# Side-chain replacements in a nanobody directed at a Dyella Peptidase_S41 domain

The starting design is a 114-residue nanobody that sits against a largely helical face of the N-terminal domain of Peptidase_S41 from Dyella. Every structure and binding effect described here is computed rather than measured.

Target sequence: MRTTTFVLLLIFPMLSTAVQATDADSSVQAAEHLIQTHYAHRDRLATIHRVLGIDRRLGAYRAAASDAELVARVNADLRVASKDVDLRLMLKDTGEAARSAEQGGEVCRGRSNKPSRTPRIAYFDIDAHLRLAVPTCSPA

Starting nanobody sequence: QVQLVETGGGLVQPGGSLRLSCTASGFTLSDYDNTWYRQAPGKQRELVAVIYGSNGYQNYTDSVRGRFTISRDNTKNMVYLQMNSLKPEDTAVYYCNVDDDDSWGQGTQVTVSS

Co-folded model of the target and the binder:
Amino acid sequence: MRTTTFVLLLIFPMLSTAVQATDADSSVQAAEHLIQTHYAHRDRLATIHRVLGIDRRLGAYRAAASDAELVARVNADLRVASKDVDLRLMLKDTGEAARSAEQGGEVCRGRSNKPSRTPRIAYFDIDAHLRLAVPTCSPA
Amino acid sequence: QVQLVETGGGLVQPGGSLRLSCTASGFTLSDYDNTWYRQAPGKQRELVAVIYGSNGYQNYTDSVRGRFTISRDNTKNMVYLQMNSLKPEDTAVYYCNVDDDDSWGQGTQVTVSS
Repeated sequence: MRTTTFVLLLIFPMLSTAVQATDADSSVQAAEHLIQTHYAHRDRLATIHRVLGIDRRLGAYRAAASDAELVARVNADLRVASKDVDLRLMLKDTGEAARSAEQGGEVCRGRSNKPSRTPRIAYFDIDAHLRLAVPTCSPA
Repeated sequence: QVQLVETGGGLVQPGGSLRLSCTASGFTLSDYDNTWYRQAPGKQRELVAVIYGSNGYQNYTDSVRGRFTISRDNTKNMVYLQMNSLKPEDTAVYYCNVDDDDSWGQGTQVTVSS
């Protein structure tokens, strides 16, 4: 009886057994991977992982009825975990232009023509509908 | 030494209610994310509810949404799980936890049976 479950776990990357629920969780997992790789505030990564993992296991992302609702739920969790308004998921049709990705984890080397010391934000496309904004340096 | 104690379990009929309590000694519960888990016989422990320490945001697994409420009383340093409209499938040992730690208390038994 549990052979099907074991087989599904072994071939999980290849199988599309759940259409909507798997897609939402997969999108959040991809977003977290980018955060773990590029987010400047390395000390917040463990908390981000825990909070996103809790709500994934509760089914919060699979329960979202739309991409907009998914974005709202993920951003609420990112606020809880990071307290960083610049780390956010968004719909791709927000009018923001895509930017080149940069490696995270370093202080801004930051020559800027602007008077404020705003963090550098990288934008990553997650799928056809979602984009992630990630601060990739800490202001000095 | 940090310890968590679960109380309030018991035997109830389907449709009944129970309130579980989680108390802590040695630290302030509201500084952490507090969760309830349950484990039915022969099954793996599953996450039931969360209340996040930083802002009090709450979330629930689908099977209990609308029936269970997690809450916190900071003046008493307690976390509660109010369980209404109980069903036989809610029968389990219930555990509270802090920041998804690996340490577990003894739990409190909830049995829902006619």

Numbering is sequential along each chain and follows no antibody scheme. The binder's framework Leu47 and CDR2 residues Val50 and Tyr52 together cover a hydrophobic patch formed by target Val51, Ile54, Leu58 and Val80. Binder Tyr52 and Asn59 hydrogen-bond to target Asp55. Nearby, Asp33 in CDR1 and Asp99 in CDR3 form salt bridges with target Arg50, while binder Asp100 and Tyr37 engage target Arg57. Each variant is made from, and compared with, the best design so far, called the baseline.

## 1. Positions 30 and 53

With arginine in place of Ser30 and serine in place of Gly53, predicted binding improves. Neither position, in CDR1 and CDR2 respectively, touches the target consistently before or after, so the contacts do not explain the gain. Both replacements enter the baseline.

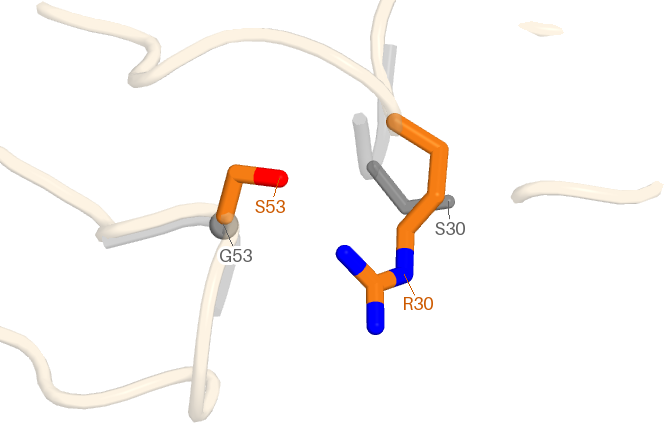
Arginine in place of Ser30 and serine in place of Gly53, with old side chains gray and new ones orange; target residues, blue in other close-ups, are too distant to appear. Each close-up shows one of several predicted models, with close polar atoms joined by dashes; the text counts only contacts that most of the models share.

## 2. Position 99

The variant with tyrosine in place of Asp99 is expected to bind less strongly than the baseline. The ring lies against target Arg50 and Ile54, but the salt bridge to Arg50 disappears, and binder Asp100 no longer rests against that arginine. Binder Thr61 gains contact with target Leu58, while binder Arg65 approaches the like-charged target Arg73. The lost charge pair plausibly costs more than the new packing returns, and Asp99 stays.

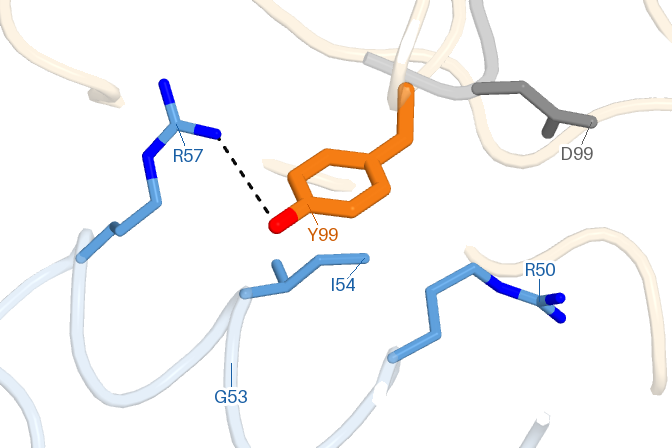
Tyrosine in place of Asp99, with the old binder overlaid on the new pose beside target Arg50, Ile54 and Arg57.

## 3. Positions 59 and 100

The model indicates that valine in place of Asn59, together with glutamate in place of Asp100, greatly weakens the interface. The variant has no reliable placement on the target and is set aside. Valine cannot reproduce the asparagine's hydrogen bond to target Asp55, and the longer glutamate may fit target Arg57 poorly, but their effects cannot be separated.

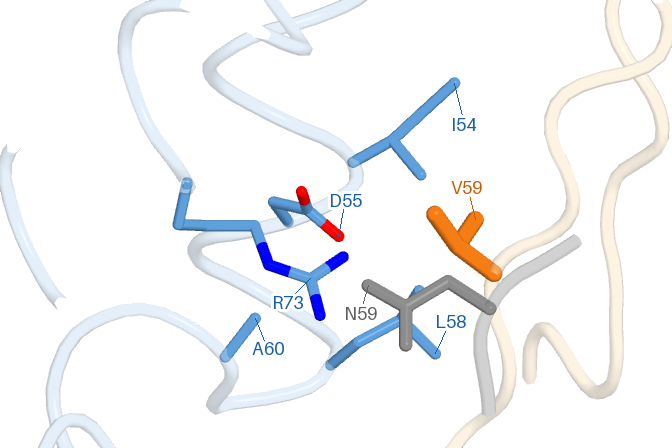
Valine in place of Asn59, near target Ile54, Asp55 and Leu58.

## 4. Position 52

Asparagine in place of Tyr52 is predicted to be highly unfavorable for binding. The tyrosine touches target Val51, Ile54 and Val80 and hydrogen-bonds to Asp55, whereas the variant yields no dependable bound arrangement. A small amide probably cannot cover this hydrophobic patch as a ring does. The baseline is unchanged.

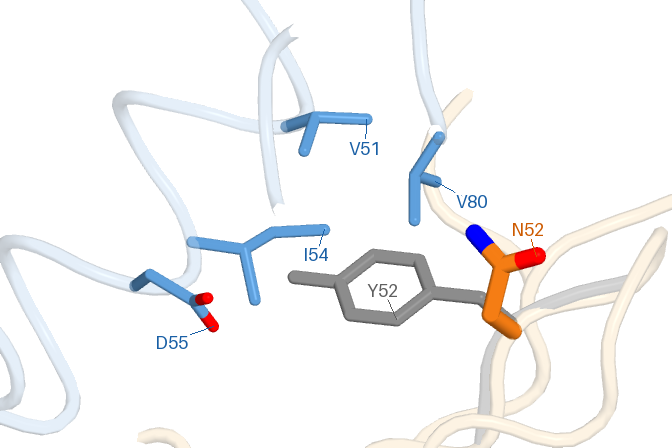
Asparagine in place of Tyr52, overlaid on the earlier pose among target Val51, Ile54, Asp55 and Val80.

## 5. Positions 52 and 54

The binder bearing histidine in place of Tyr52 and valine in place of Ser54 outperforms the baseline in predicted binding. Histidine preserves the packing against target Val51 and Ile54 and the hydrogen bond to Asp55, though it no longer reaches Val80. Valine trades the serine's hydrogen bond to the Val80 backbone for packing against target Thr47 and Val80.

Elsewhere, binder Tyr57 gains packing and a hydrogen bond with target Asp77, and binder Asp33 meets target Ile54. Binder Leu47 and Val50 lose some packing, and Asp99 disengages from target Arg50. The gain may reflect this wider adjustment and cannot be assigned to either replacement alone. Both are carried forward.

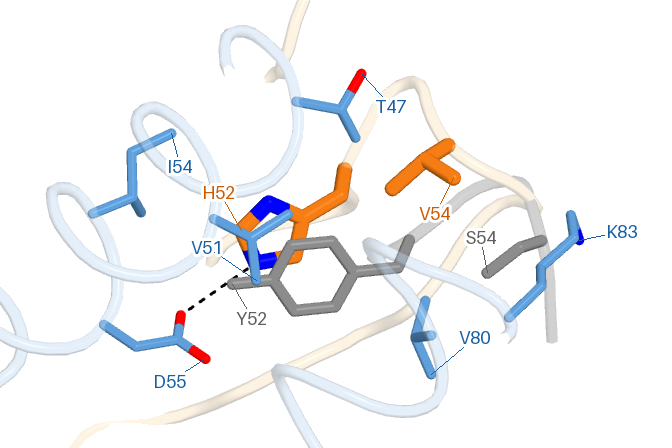
Histidine in place of Tyr52 and valine in place of Ser54, with target Thr47, Val51, Ile54, Asp55 and Val80.

## 6. Positions 52 and 57

When it comes to methionine in place of His52 and valine in place of Tyr57, computed binding becomes much worse. Methionine retains contact with target Ile54 but loses Val51 and the hydrogen bond to Asp55. Valine keeps none of the tyrosine's contacts with target Asp77 and Val80. Both CDR2 positions thus lose polar and nonpolar interactions, which likely accounts for the drop. Neither replacement is kept.

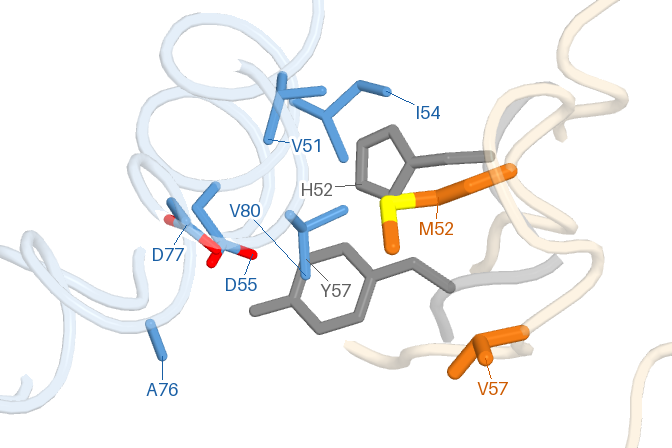
Methionine in place of His52 and valine in place of Tyr57, facing target Val51, Ile54, Asp55, Asp77 and Val80.

## 7. Positions 52 and 55

The variant with phenylalanine in place of His52 and alanine in place of Asn55 is predicted to bind more weakly than the baseline. Phenylalanine still covers target Val51 and Ile54 but offers Asp55 no hydrogen-bond donor. Alanine gives up a glancing contact with target Lys83, and binder Tyr57 loses its packing against target Asp77. The missing donor is a plausible cause, although it is not isolated here. The baseline stands.

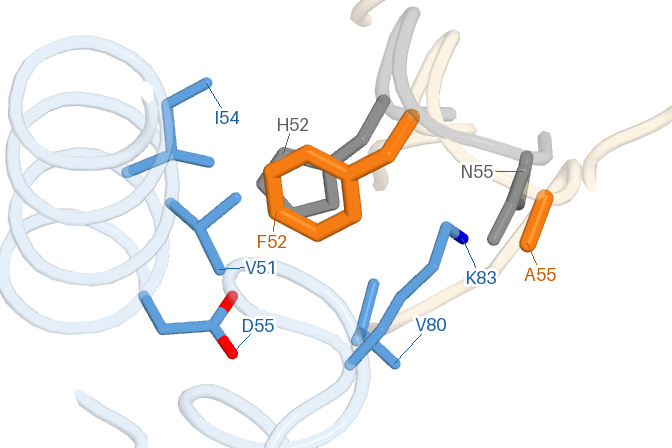
Phenylalanine in place of His52 and alanine in place of Asn55, with target Val51, Ile54, Asp55 and Lys83.

## 8. Position 53

According to the model, aspartate in place of Ser53 weakens the interface. The serine only grazes target Arg50, whereas aspartate forms a salt bridge with it, so the contacts do not account for the loss. The cost of stripping water from another carboxylate, near an arginine already paired with binder Asp33, is one possibility. Ser53 is retained.

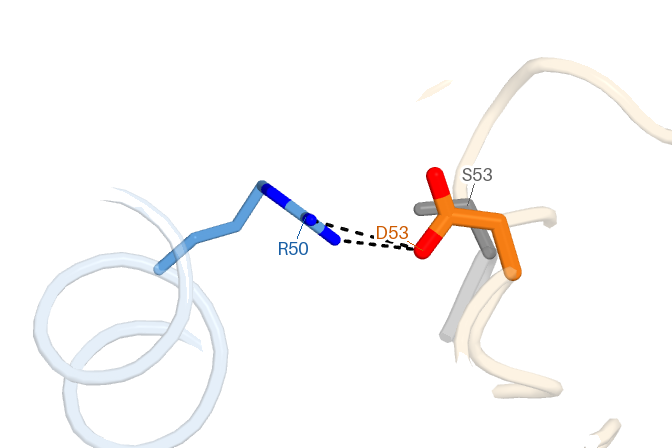
Aspartate in place of Ser53, beside target Arg50.

## 9. Positions 52 and 99

Tyrosine in place of His52, combined with glutamate in place of Asp99, is computed to be unfavorable for binding. Tyrosine keeps the histidine's contacts and adds a hydrogen bond to the backbone of target Val51. Glutamate, unlike the disengaged aspartate, reaches target Ile54 and forms a salt bridge with Arg57. However, binder Tyr57 loses its hydrogen bond and packing with target Asp77, which may outweigh these local gains. The pair is discarded.

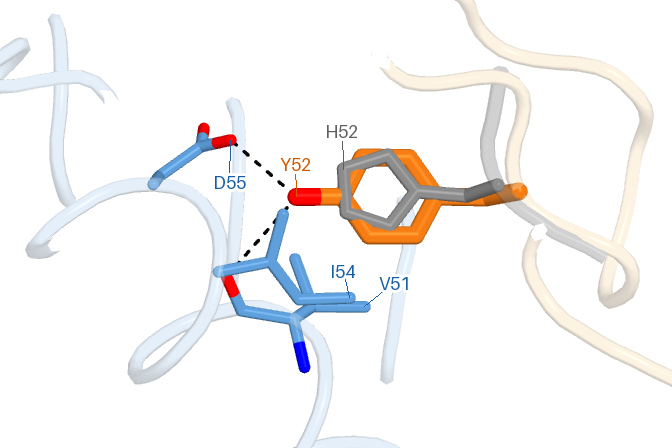
Tyrosine in place of His52, against target Val51, Ile54 and Asp55.

## 10. Positions 33 and 57

The binder bearing threonine in place of Asp33 and phenylalanine in place of Tyr57 falls far below the baseline in predicted binding. It cannot be positioned with confidence and is not kept. Threonine lacks the charge that pairs with target Arg50, and phenylalanine lacks the hydroxyl suited to target Asp77. Either loss, or both, could be responsible.

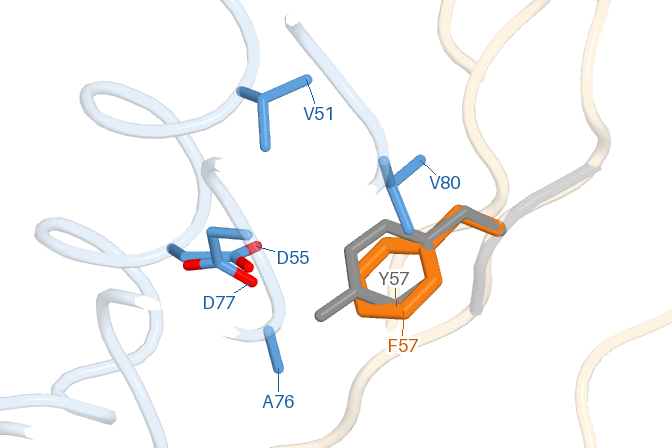
Phenylalanine in place of Tyr57, overlaid on the earlier pose near target Ala76, Asp77 and Val80.

## 11. Positions 33 and 59

With glutamate in place of Asp33 and arginine in place of Asn59, modelled binding deteriorates sharply. No trustworthy complex emerges, and the baseline remains. Glutamate keeps the charge but may be too long for the aspartate's site against target Arg50 and Ile54. Arginine could complement target Asp55, yet may crowd the space where asparagine meets Asp55 and Leu58.

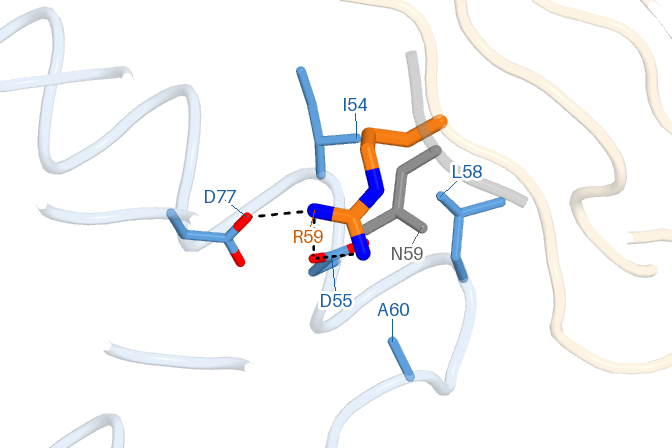
Arginine in place of Asn59, near target Asp55, Leu58 and Asp77.

## 12. Position 99

On the present baseline, the variant with tyrosine in place of Asp99 is expected to bind more strongly. The aspartate has no stable target contact here, while tyrosine lies against target Ile54 and Arg57 and hydrogen-bonds to the latter. In variant 2, before His52 and Val54 enter the binder, the same replacement sacrifices a salt bridge. Here it appears to add contacts without that cost, and Tyr99 joins the baseline.

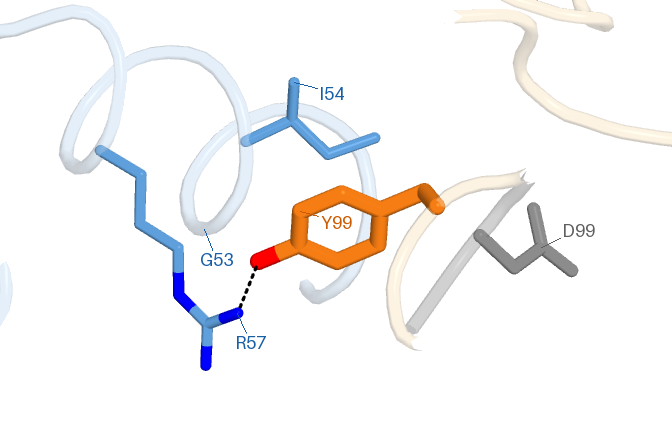
Tyrosine in place of Asp99, beside target Gly53, Ile54 and Arg57.

## 13. Positions 34 and 55

The model suggests that methionine in place of Asn34 and alanine in place of Asn55 leave the interface about as strong as before. Binder position 34 has no lasting target contact in either form, and position 55 exchanges a faint touch on target Lys83 for one on Val80. A hydrogen bond that binder Ser53 makes to target Arg50 in this baseline is lost, with no evident net cost. The replacements are not adopted.

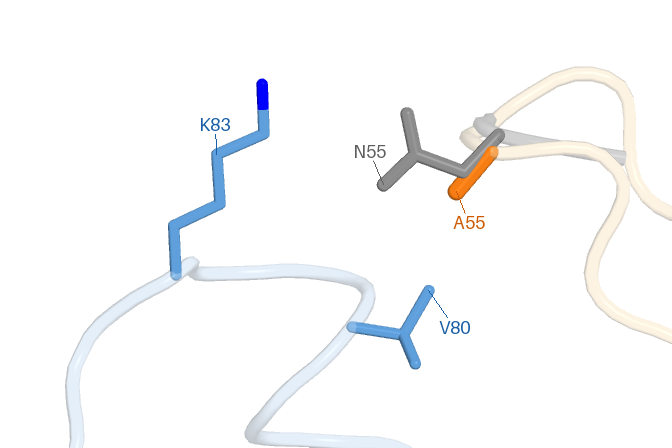
Alanine in place of Asn55, near target Val80 and Lys83.

## 14. Positions 57 and 99

Isoleucine in place of Tyr57, with glycine in place of Tyr99, is predicted to be strongly unfavorable for binding. Isoleucine holds target Val80 but loses Asp77, and glycine gives up target Ile54 and Arg57. Binder Asp62 also parts from target Ala63 and Arg73, and binder Ser53 loses its bond to Arg50. New packing between binder Val50 and target Leu58 apparently cannot offset such widespread losses. Both tyrosines stay.

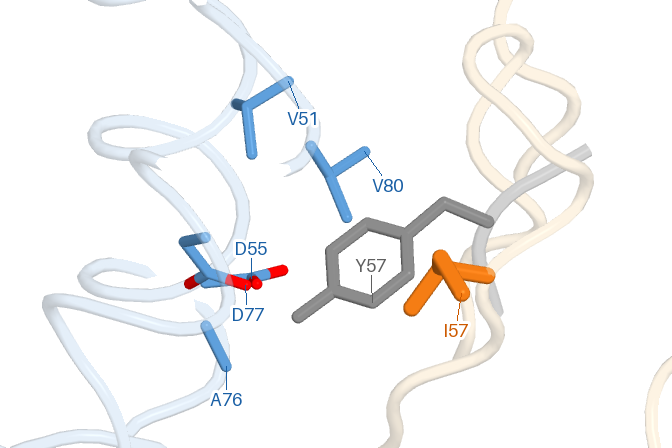
Isoleucine in place of Tyr57, facing target Ala76, Asp77 and Val80.

## 15. Positions 53 and 99

The binder bearing aspartate in place of Ser53 and phenylalanine in place of Tyr99 underperforms the baseline in computed binding. Aspartate turns the hydrogen bond with target Arg50 into a salt bridge. Phenylalanine loses hold of target Ile54 and Arg57, although binder Tyr37 gains a hydrogen bond to Arg57. The Tyr99 hydroxyl may therefore anchor its ring, but Asp53 is unfavorable alone in variant 8 and could also explain the decline. Neither is retained.

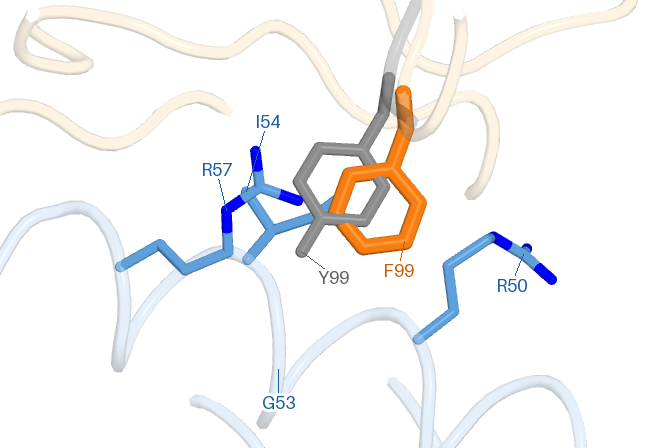
Phenylalanine in place of Tyr99, with target Arg50, Ile54 and Arg57.

## The resulting design and what the predictions favor

The best design overall is variant 12, which carries Arg30, His52, Ser53, Val54 and Tyr99. Its predicted binding is far better than that of the starting design, and its interface is modelled with confidence.

Final nanobody sequence: QVQLVETGGGLVQPGGSLRLSCTASGFTLRDYDNTWYRQAPGKQRELVAVIHSVNGYQNYTDSVRGRFTISRDNTKNMVYLQMNSLKPEDTAVYYCNVYDDDSWGQGTQVTVSS

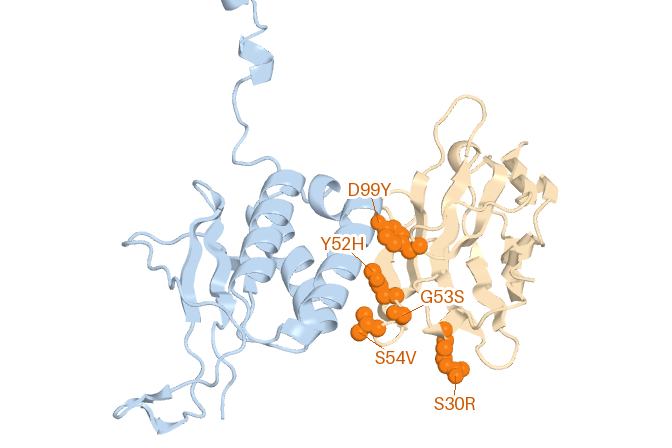
The whole final complex, with the target pale blue, the binder pale orange and side chains that differ from the start as orange spheres.

The predictions favor side chains that cover the target's hydrophobic patch while hydrogen-bonding to the charged residues around it. In CDR2, this means a compact polar ring, His52, against target Val51, Ile54 and Asp55; a small hydrophobic residue, Val54, against Thr47 and Val80; a hydroxyl-bearing ring, Tyr57, against Asp77 and Val80; and a short amide, Asn59, against Asp55 and Leu58. Binder Asp33 and Asp62 supply negative charges for target Arg50 and Arg73, while binder Leu47, Val50 and Thr61 line the helix from target Ile54 to Leu58. Tyrosine is favored at binder position 99, against target Ile54 and Arg57, once His52 and Val54 are present.

The predictions disfavor asparagine at binder position 52 and aspartate at 53. On the less direct evidence of paired replacements, they also disfavor nonpolar residues at 52 and 57, and departures from Asp33 or Asn59. An added salt bridge does not by itself promise better predicted binding, and the value of a replacement depends on the contacts it displaces.